User: The target is kinesin light chain from Rotaria, possibly a single domain of it: MGDVHRLLGDYEMALSYHLKALNIQESVPCSPLECATIYANTGETYREMKDYATALAFFQKALEIHERNLLKDHPDLAVINHSLAKLYLATREHSVAMENVQKAIEIAQAKLPSDHPHLLDFKETFEKIRVTL

The starting design is an 83-residue minibinder: SDELRKAAEEFIREEEAKKDEALAKLKAAKTPREKRKYAQVILEISRDAAYYILHKVKDNPELQEMVLAFIKKMVDQLEEAVQ

The two are predicted to dock like this:
């Protein structure tokens, strides 16, 4: 019975069409920040779908754009690092998860007020990672 | 089951309406920013449909193929609309 392998193939085909749609969208001009946001949002979607390998690849694309364009202190990097922390926590890489959430907090504290929802969310994730250590 | 099929058909019907509107607006768009805005809608529909395959109909190959066929048709239409 090959139906299980075909089910995985259906998801992989859906992913390939999604990537084709991304390539078509990239043929329409966008700023580096807009492109990075697209990749980060895509990465978050695949993380929520528990496809962590695909999610990581998209988060890395977003990070590369920020690094290439000298945007390393941009608040969006805090969100990406927080998403990576959640990814690494889910894959039980707790030490790496902690590094990412601490980076997210560092960036957010420098740029956002202390009561900002993102910063509070990052601190909640930090505590979740800390207690699982 | 009949409930699962009905839900999947309703999902596709709703997403097809969003796709048709976005493609019409994309074809009418006069600037790259507007074209990218409406292409982004198609990309979001593609993500939602992939999520549906992975999580909502994961144990039903027939329904997975139905959603996959929708995704393929939509991406082909996007390619035509952008070119």
């Amino acid at each position: 019975m090959g139906d299980v392998h075909r089910l995985l193939g259906d998801y992989e085909m859906a992913l390939s069409y999604h990537l084709k749609a991304l390539n078509i969208q990239e043929s329409v001009p966008c700023s580096p920040l807009e492109c990075a946001t697209i990749y980060a949002n895509t990465g978050e979607t695949y993380r929520e779908m528990k496809d962590y390998a695909t999610a990581l690849a998209f988060f890395q694309k977003a990070l590369e754009i920020h690094e290439r364009n000298l945007l390393k202190d941009h608040p969006d990097l805090a969100v990406i690092n927080h998403s990576l922390a959640k990814l690494y926590l889910a894959t039980r890489e707790h030490s790496v998860a902690m590094e990412n959430v601490q980076k997210a907090i560092e960036i957010a504290q420098a740029k956002l007020p202390s009561d900002h929802p993102h910063l509070l969310d990052f601190k909640e994730t930090f505590e979740k990672i800390r207690v699982t250590l | 089951s009949d409930e699962l099929r009905k839900a999947a058909e309703e999902f596709i019907r709703e997403e097809e309406a969003k796709k048709d509107e976005a493609l019409a607006k994309l074809k009418a768009a006069k600037t790259p920013r507007e074209k990218r805005k409406y292409a982004q809608v198609i990309l979001e529909i593609s993500r939602d449909a992939a999520y549906y395959i992975l999580h909502k109909v994961k144990d039903n190959p027939e329904l997975q193929e139905m959603v996959l066929a929708f995704i393929k048709k939509m991406v082909d239409q996007l390619e035509e609309a952008v070119q």

How does it sit on the target?

Expert: Every structure and binding effect here is computed, not measured. Binder helices 2 and 3 lie against a mostly helical surface. On helix 2, R36 reaches the target's V28 to C30 loop, while L43 and S46 meet target H18. Helix 3 lays L68, I71, V75 and L78 along target A14, Y17, A21 and I24, with binder D76 and E79 forming salt bridges to target K20.

User: What does K72Y do to this design?

Expert: The predicted effect is negative. Binder K72, on helix 3, rests against target Y17. Tyrosine could in principle pair with that ring, but the candidate has no reliable placement, so the cause is unclear.

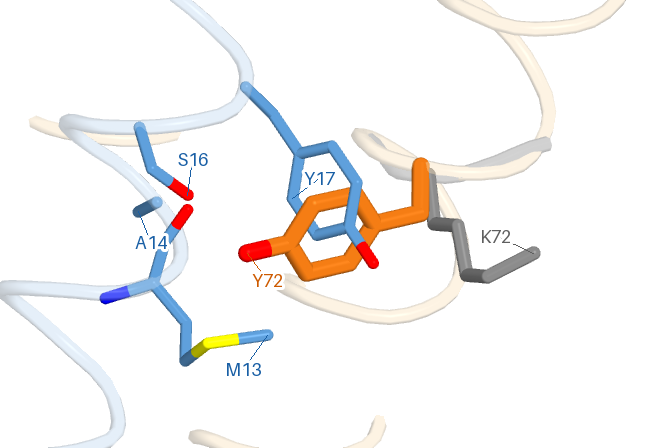
K72Y near target Y17, with the old side chain gray, the new one orange and target residues blue. Each close-up shows one of several predicted models, with close polar atoms joined by dashes; some don't hold up in repeat predictions, and the text doesn't count them.

User: What about I53V+E79R?

Expert: It is inferior by the score, and its position is uncertain. Binder I53 only grazes target Y11 and A14, whereas E79 pairs with target K20. Arginine there may turn attraction into repulsion, though neither mutation is isolated.

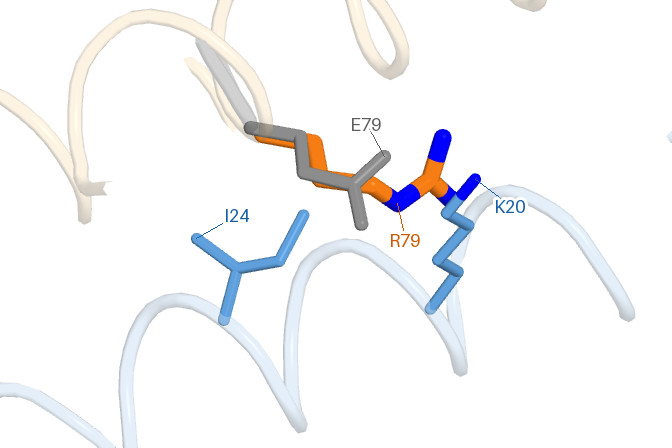
E79R beside target K20 and I24.

User: And S46H?

Expert: That is computed to be unfavorable. The binder's small serine hydrogen-bonds to target H18, and a ring may be too bulky for the spot. No dependable model shows where it would settle.

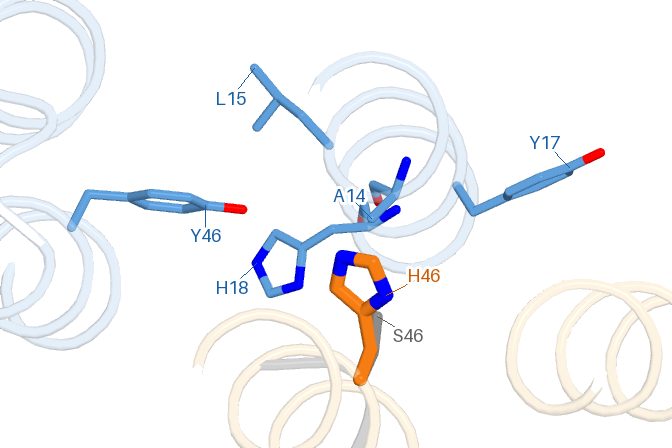
S46H near target Y17 and H18.

User: How does K72L fare?

Expert: The modelled interface deteriorates, leaving no clear binding geometry. Leucine offers target Y17 a hydrocarbon surface, as lysine's stem does, so lysine's reach or charge may matter too.

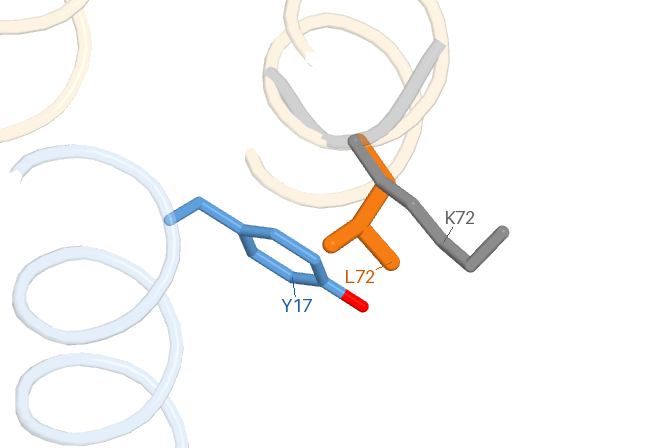
K72L beside target Y17.

User: What happens with L54K?

Expert: The predicted effect is strongly positive, and this candidate becomes the running best. On helix 2, lysine lies against target Y11 as leucine does. Binder A50 and I53 now touch Y11 too, and R36 adds packing against target E34. Binder A39, R47 and Q64 lose their respective contacts with target Q25, T45 and L7. Lysine's water-friendly tip may favor a different seating around Y11.

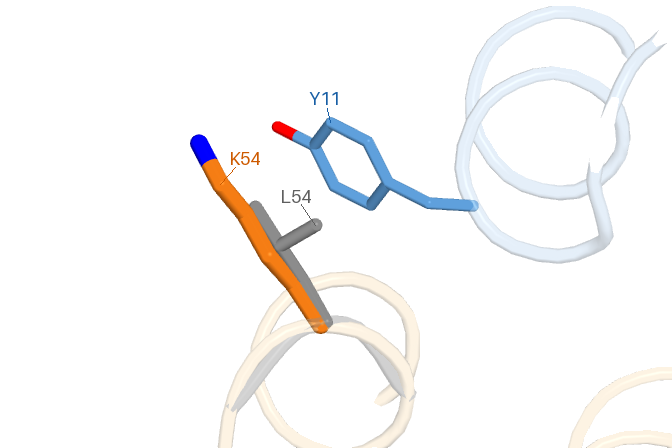
L54K beside target Y11.

User: And Q64R+L68K?

Expert: This pair is far inferior by the score and cannot be placed reliably. In the running best, both helix 3 residues touch target D10, and L68 also covers target M13, A14 and Y17. Positive charges might suit D10, but burying one in that largely nonpolar patch probably costs more.

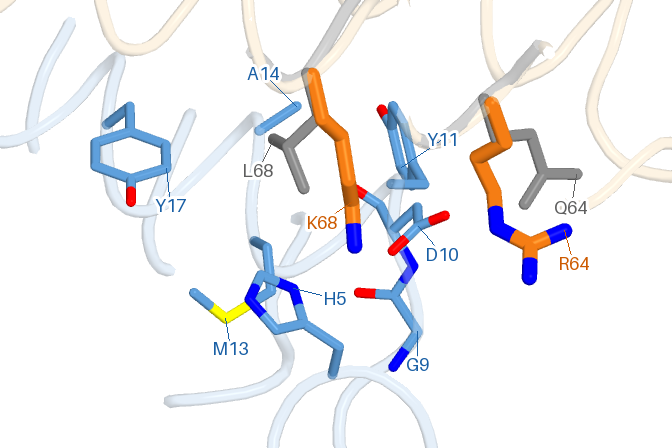
Q64R+L68K near target D10, M13, A14 and Y17.

User: What about L43V+E65K?

Expert: The modelled interface improves, so both mutations join L54K in the running best. Binder V43 keeps leucine's contacts with target A21, L22 and Q25, and meets H18 through a backbone hydrogen bond in place of packing. On helix 3, E65K removes a negative charge near target D10, which the lysine only brushes. Relieved repulsion is plausible, but either mutation could be responsible.

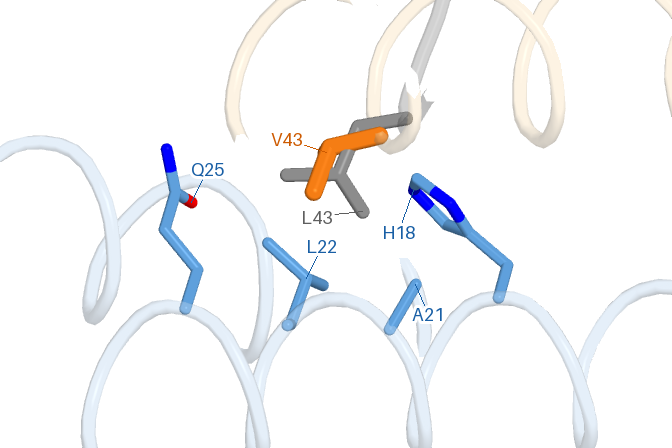
L43V among target H18, A21, L22 and Q25.

User: How does Q40Y+P61N compare?

Expert: It is computed to be highly unfavorable, with no trustworthy arrangement. Binder Q40 hydrogen-bonds to target Q25, a link that bulky tyrosine may not reproduce. Binder P61 hardly reaches target D10, though replacing proline could also alter helix 3.

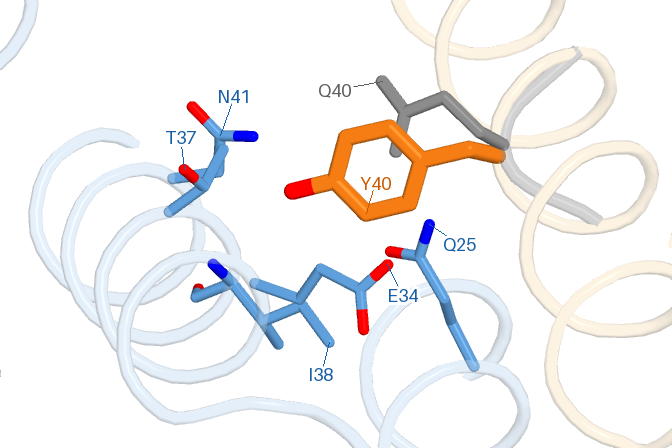
Q40Y near target Q25, E34 and I38.

User: And V43A+S46A?

Expert: The modelled interface deteriorates sharply, and the new contacts are unresolved. Alanines trim the binder surface facing target A21, L22 and Q25 and remove the hydroxyl available to target H18. Either loss could loosen helix 2.

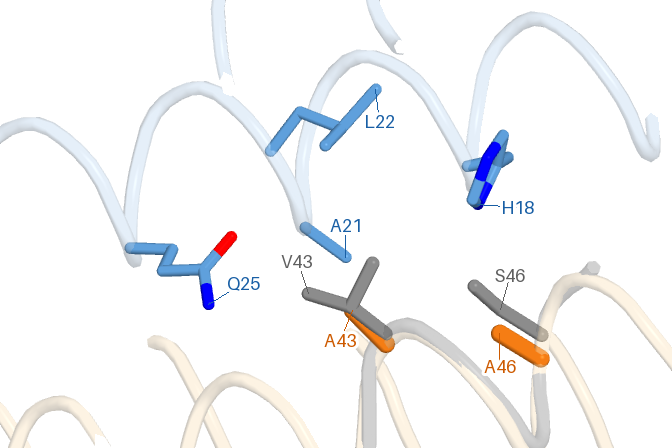
V43A+S46A near target H18, A21, L22 and Q25.

User: What does S46M+L78P do?

Expert: Its predicted effect is strongly negative, with no settled placement. Methionine lacks the hydroxyl that binder S46 offers target H18. Binder L78 covers target A21 and I24, and proline there may both reduce packing and distort helix 3. Their shares of the loss are unknown.

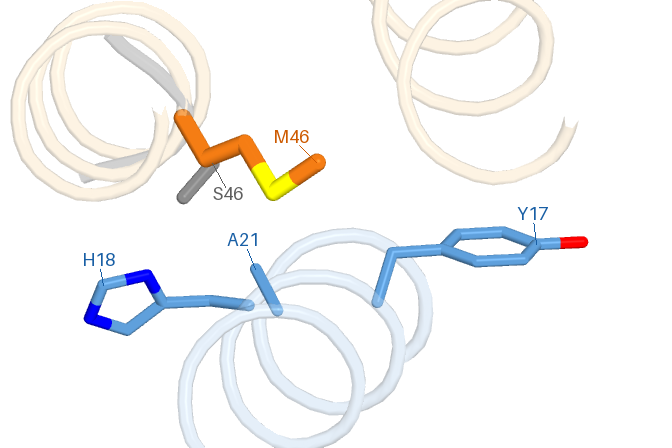
S46M near target Y17, H18 and A21.

User: What about R36K?

Expert: By the score, it is far inferior. Binder R36 lies along target V28, P29 and C30, hydrogen-bonds to the P29 backbone and forms a salt bridge with E34. Lysine keeps the charge but yields no convincing complex, suggesting that arginine's broad, flat tip is needed to serve several partners at once.

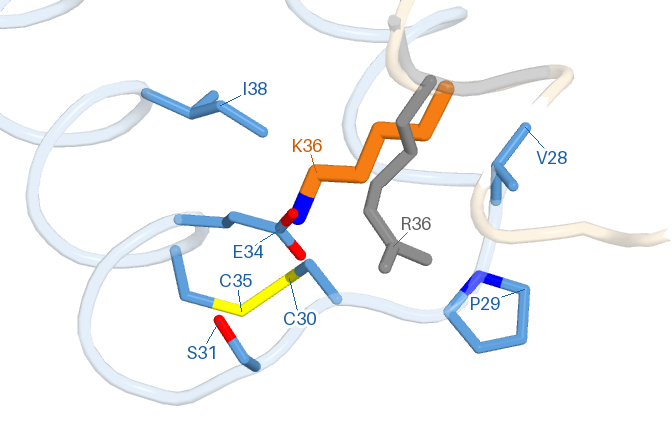
R36K near target V28, P29, C30 and E34.

User: And K54Y+K72M?

Expert: The pair is computed to be unfavorable. In the current running best, binder K54 touches target Y11 and also forms a salt bridge with E48, and tyrosine keeps only the Y11 contact. Binder M72 still meets target Y17, but L68 and I71 lose that ring. Either change could explain the decline.

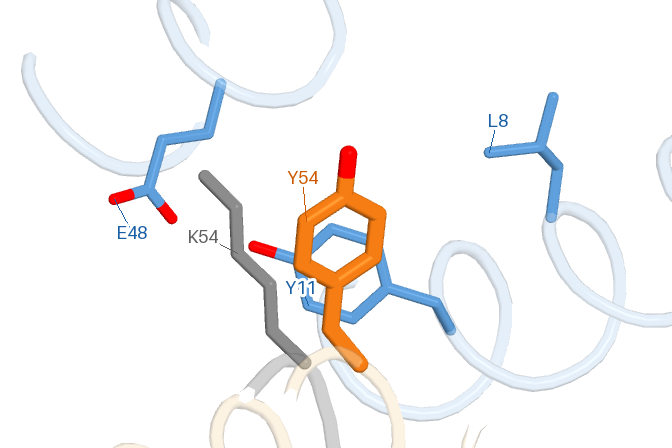
K54Y near target Y11 and E48.

User: How does L68R fare?

Expert: The modelled interface deteriorates greatly, and the binder's position becomes uncertain. As in the candidate containing L68K, a charged residue replaces the leucine covering target M13, A14 and Y17. Here the mutation stands alone, strengthening the inference that this patch prefers a nonpolar partner.

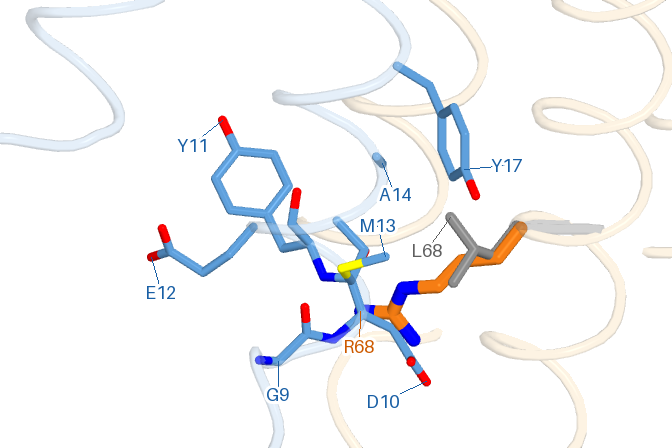
L68R near target D10, M13, A14 and Y17.

User: What happens with K54R?

Expert: The predicted effect is large and negative. Arginine could in principle match lysine's contacts with target Y11 and E48, yet no reliable fit emerges. Charge alone appears insufficient, and the contacts do not explain a loss this large.

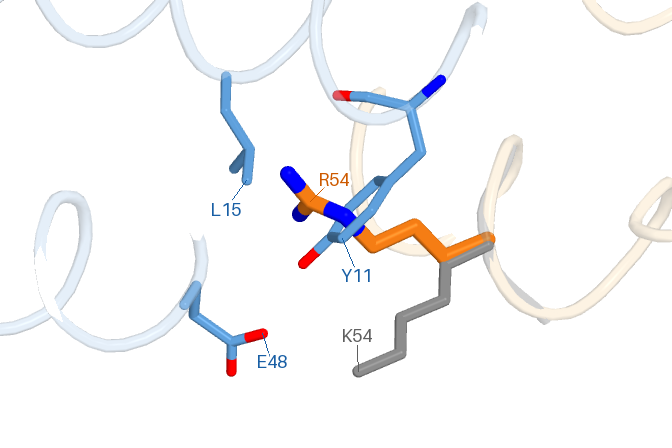
K54R near target Y11, L15 and E48.

User: And I53R+I71L?

Expert: This candidate is far inferior by the score, with its geometry in doubt. Binder I53 sits against target D10 and Y11, and binder I71 against target A14 and Y17. Arginine may crowd the first site, or leucine's different branching may fit the second poorly.

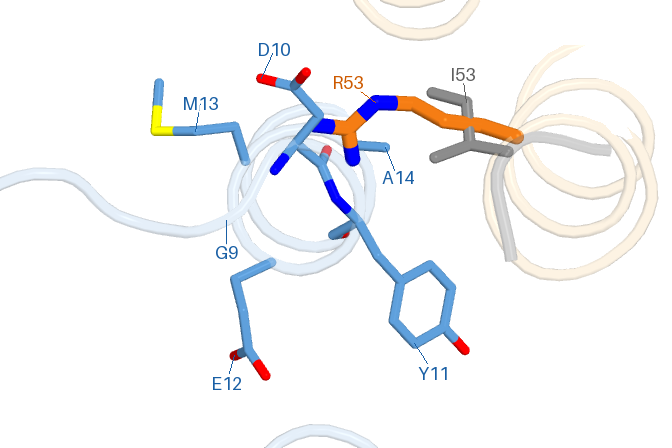
I53R near target D10 and Y11.

User: What about P32N?

Expert: It is computed to be very unfavorable and gives no dependable complex. Binder P32 only skims target V28 and P29, so direct contacts explain little. Its rigidity may help position the stretch of helix 2 that carries R36.

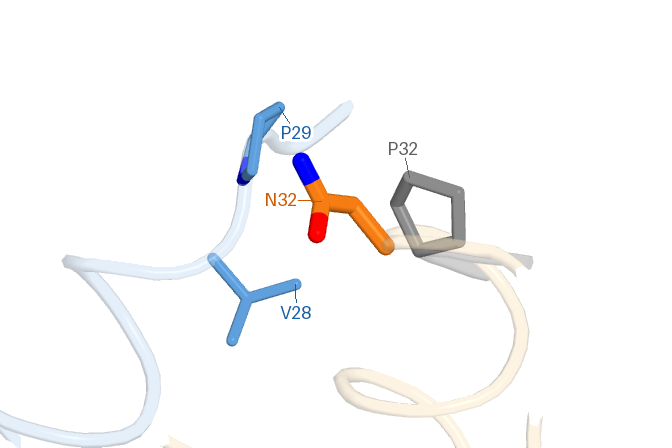
P32N beside target V28 and P29.

User: How does K54M+E79D compare?

Expert: The modelled interface deteriorates. Binder M54 still touches target Y11, and binder D79 still touches target I24, but the salt bridges to E48 and K20 are gone. Methionine has no charge and aspartate probably falls short, so both may contribute.

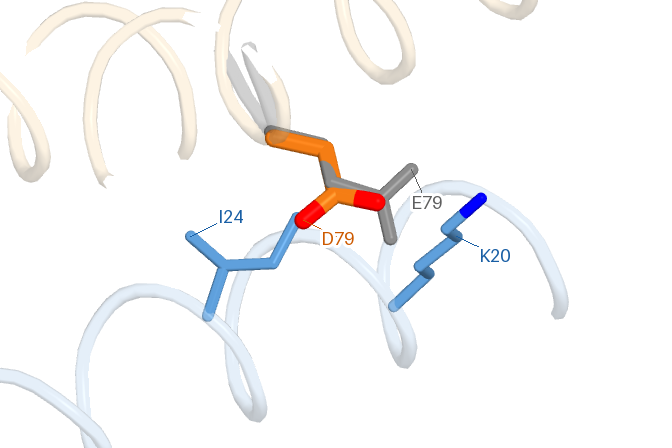
E79D beside target K20 and I24.

User: Which design is best overall?

Expert: The one carrying L43V+L54K+E65K is far superior to the start by the score, and its interface is predicted with confidence: SDELRKAAEEFIREEEAKKDEALAKLKAAKTPREKRKYAQVIVEISRDAAYYIKHKVKDNPELQKMVLAFIKKMVDQLEEAVQ

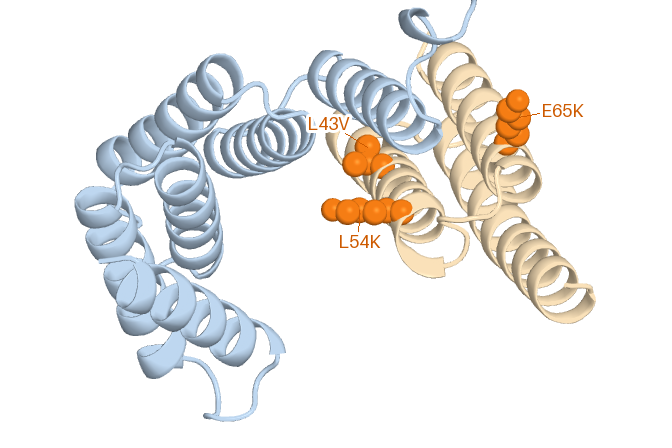
The final complex, with the target pale blue, the binder pale orange and the side chains from L43V+L54K+E65K as orange spheres.

User: What does this target want from a binder?

Expert: On binder helix 2, the predictions favor arginine at 36 for the target's P29 loop and E34, a small hydrogen-bonding serine at 46 for H18, and lysine at 54 for Y11 and E48. Binder Q40, V43 and I53 complete that face, although they are varied only in pairs.

On helix 3, they favor nonpolar side chains, most clearly L68, along the target strip from M13 to I24. Beside these, binder K72 meets target Y17, D76 and E79 pair with target K20, and K65 avoids a like charge near target D10.

They argue against positive charge at binder position 68, bulk at 46 and replacing P32 or K72. Even swaps that keep the charge at 36 or 54 carry a large predicted cost.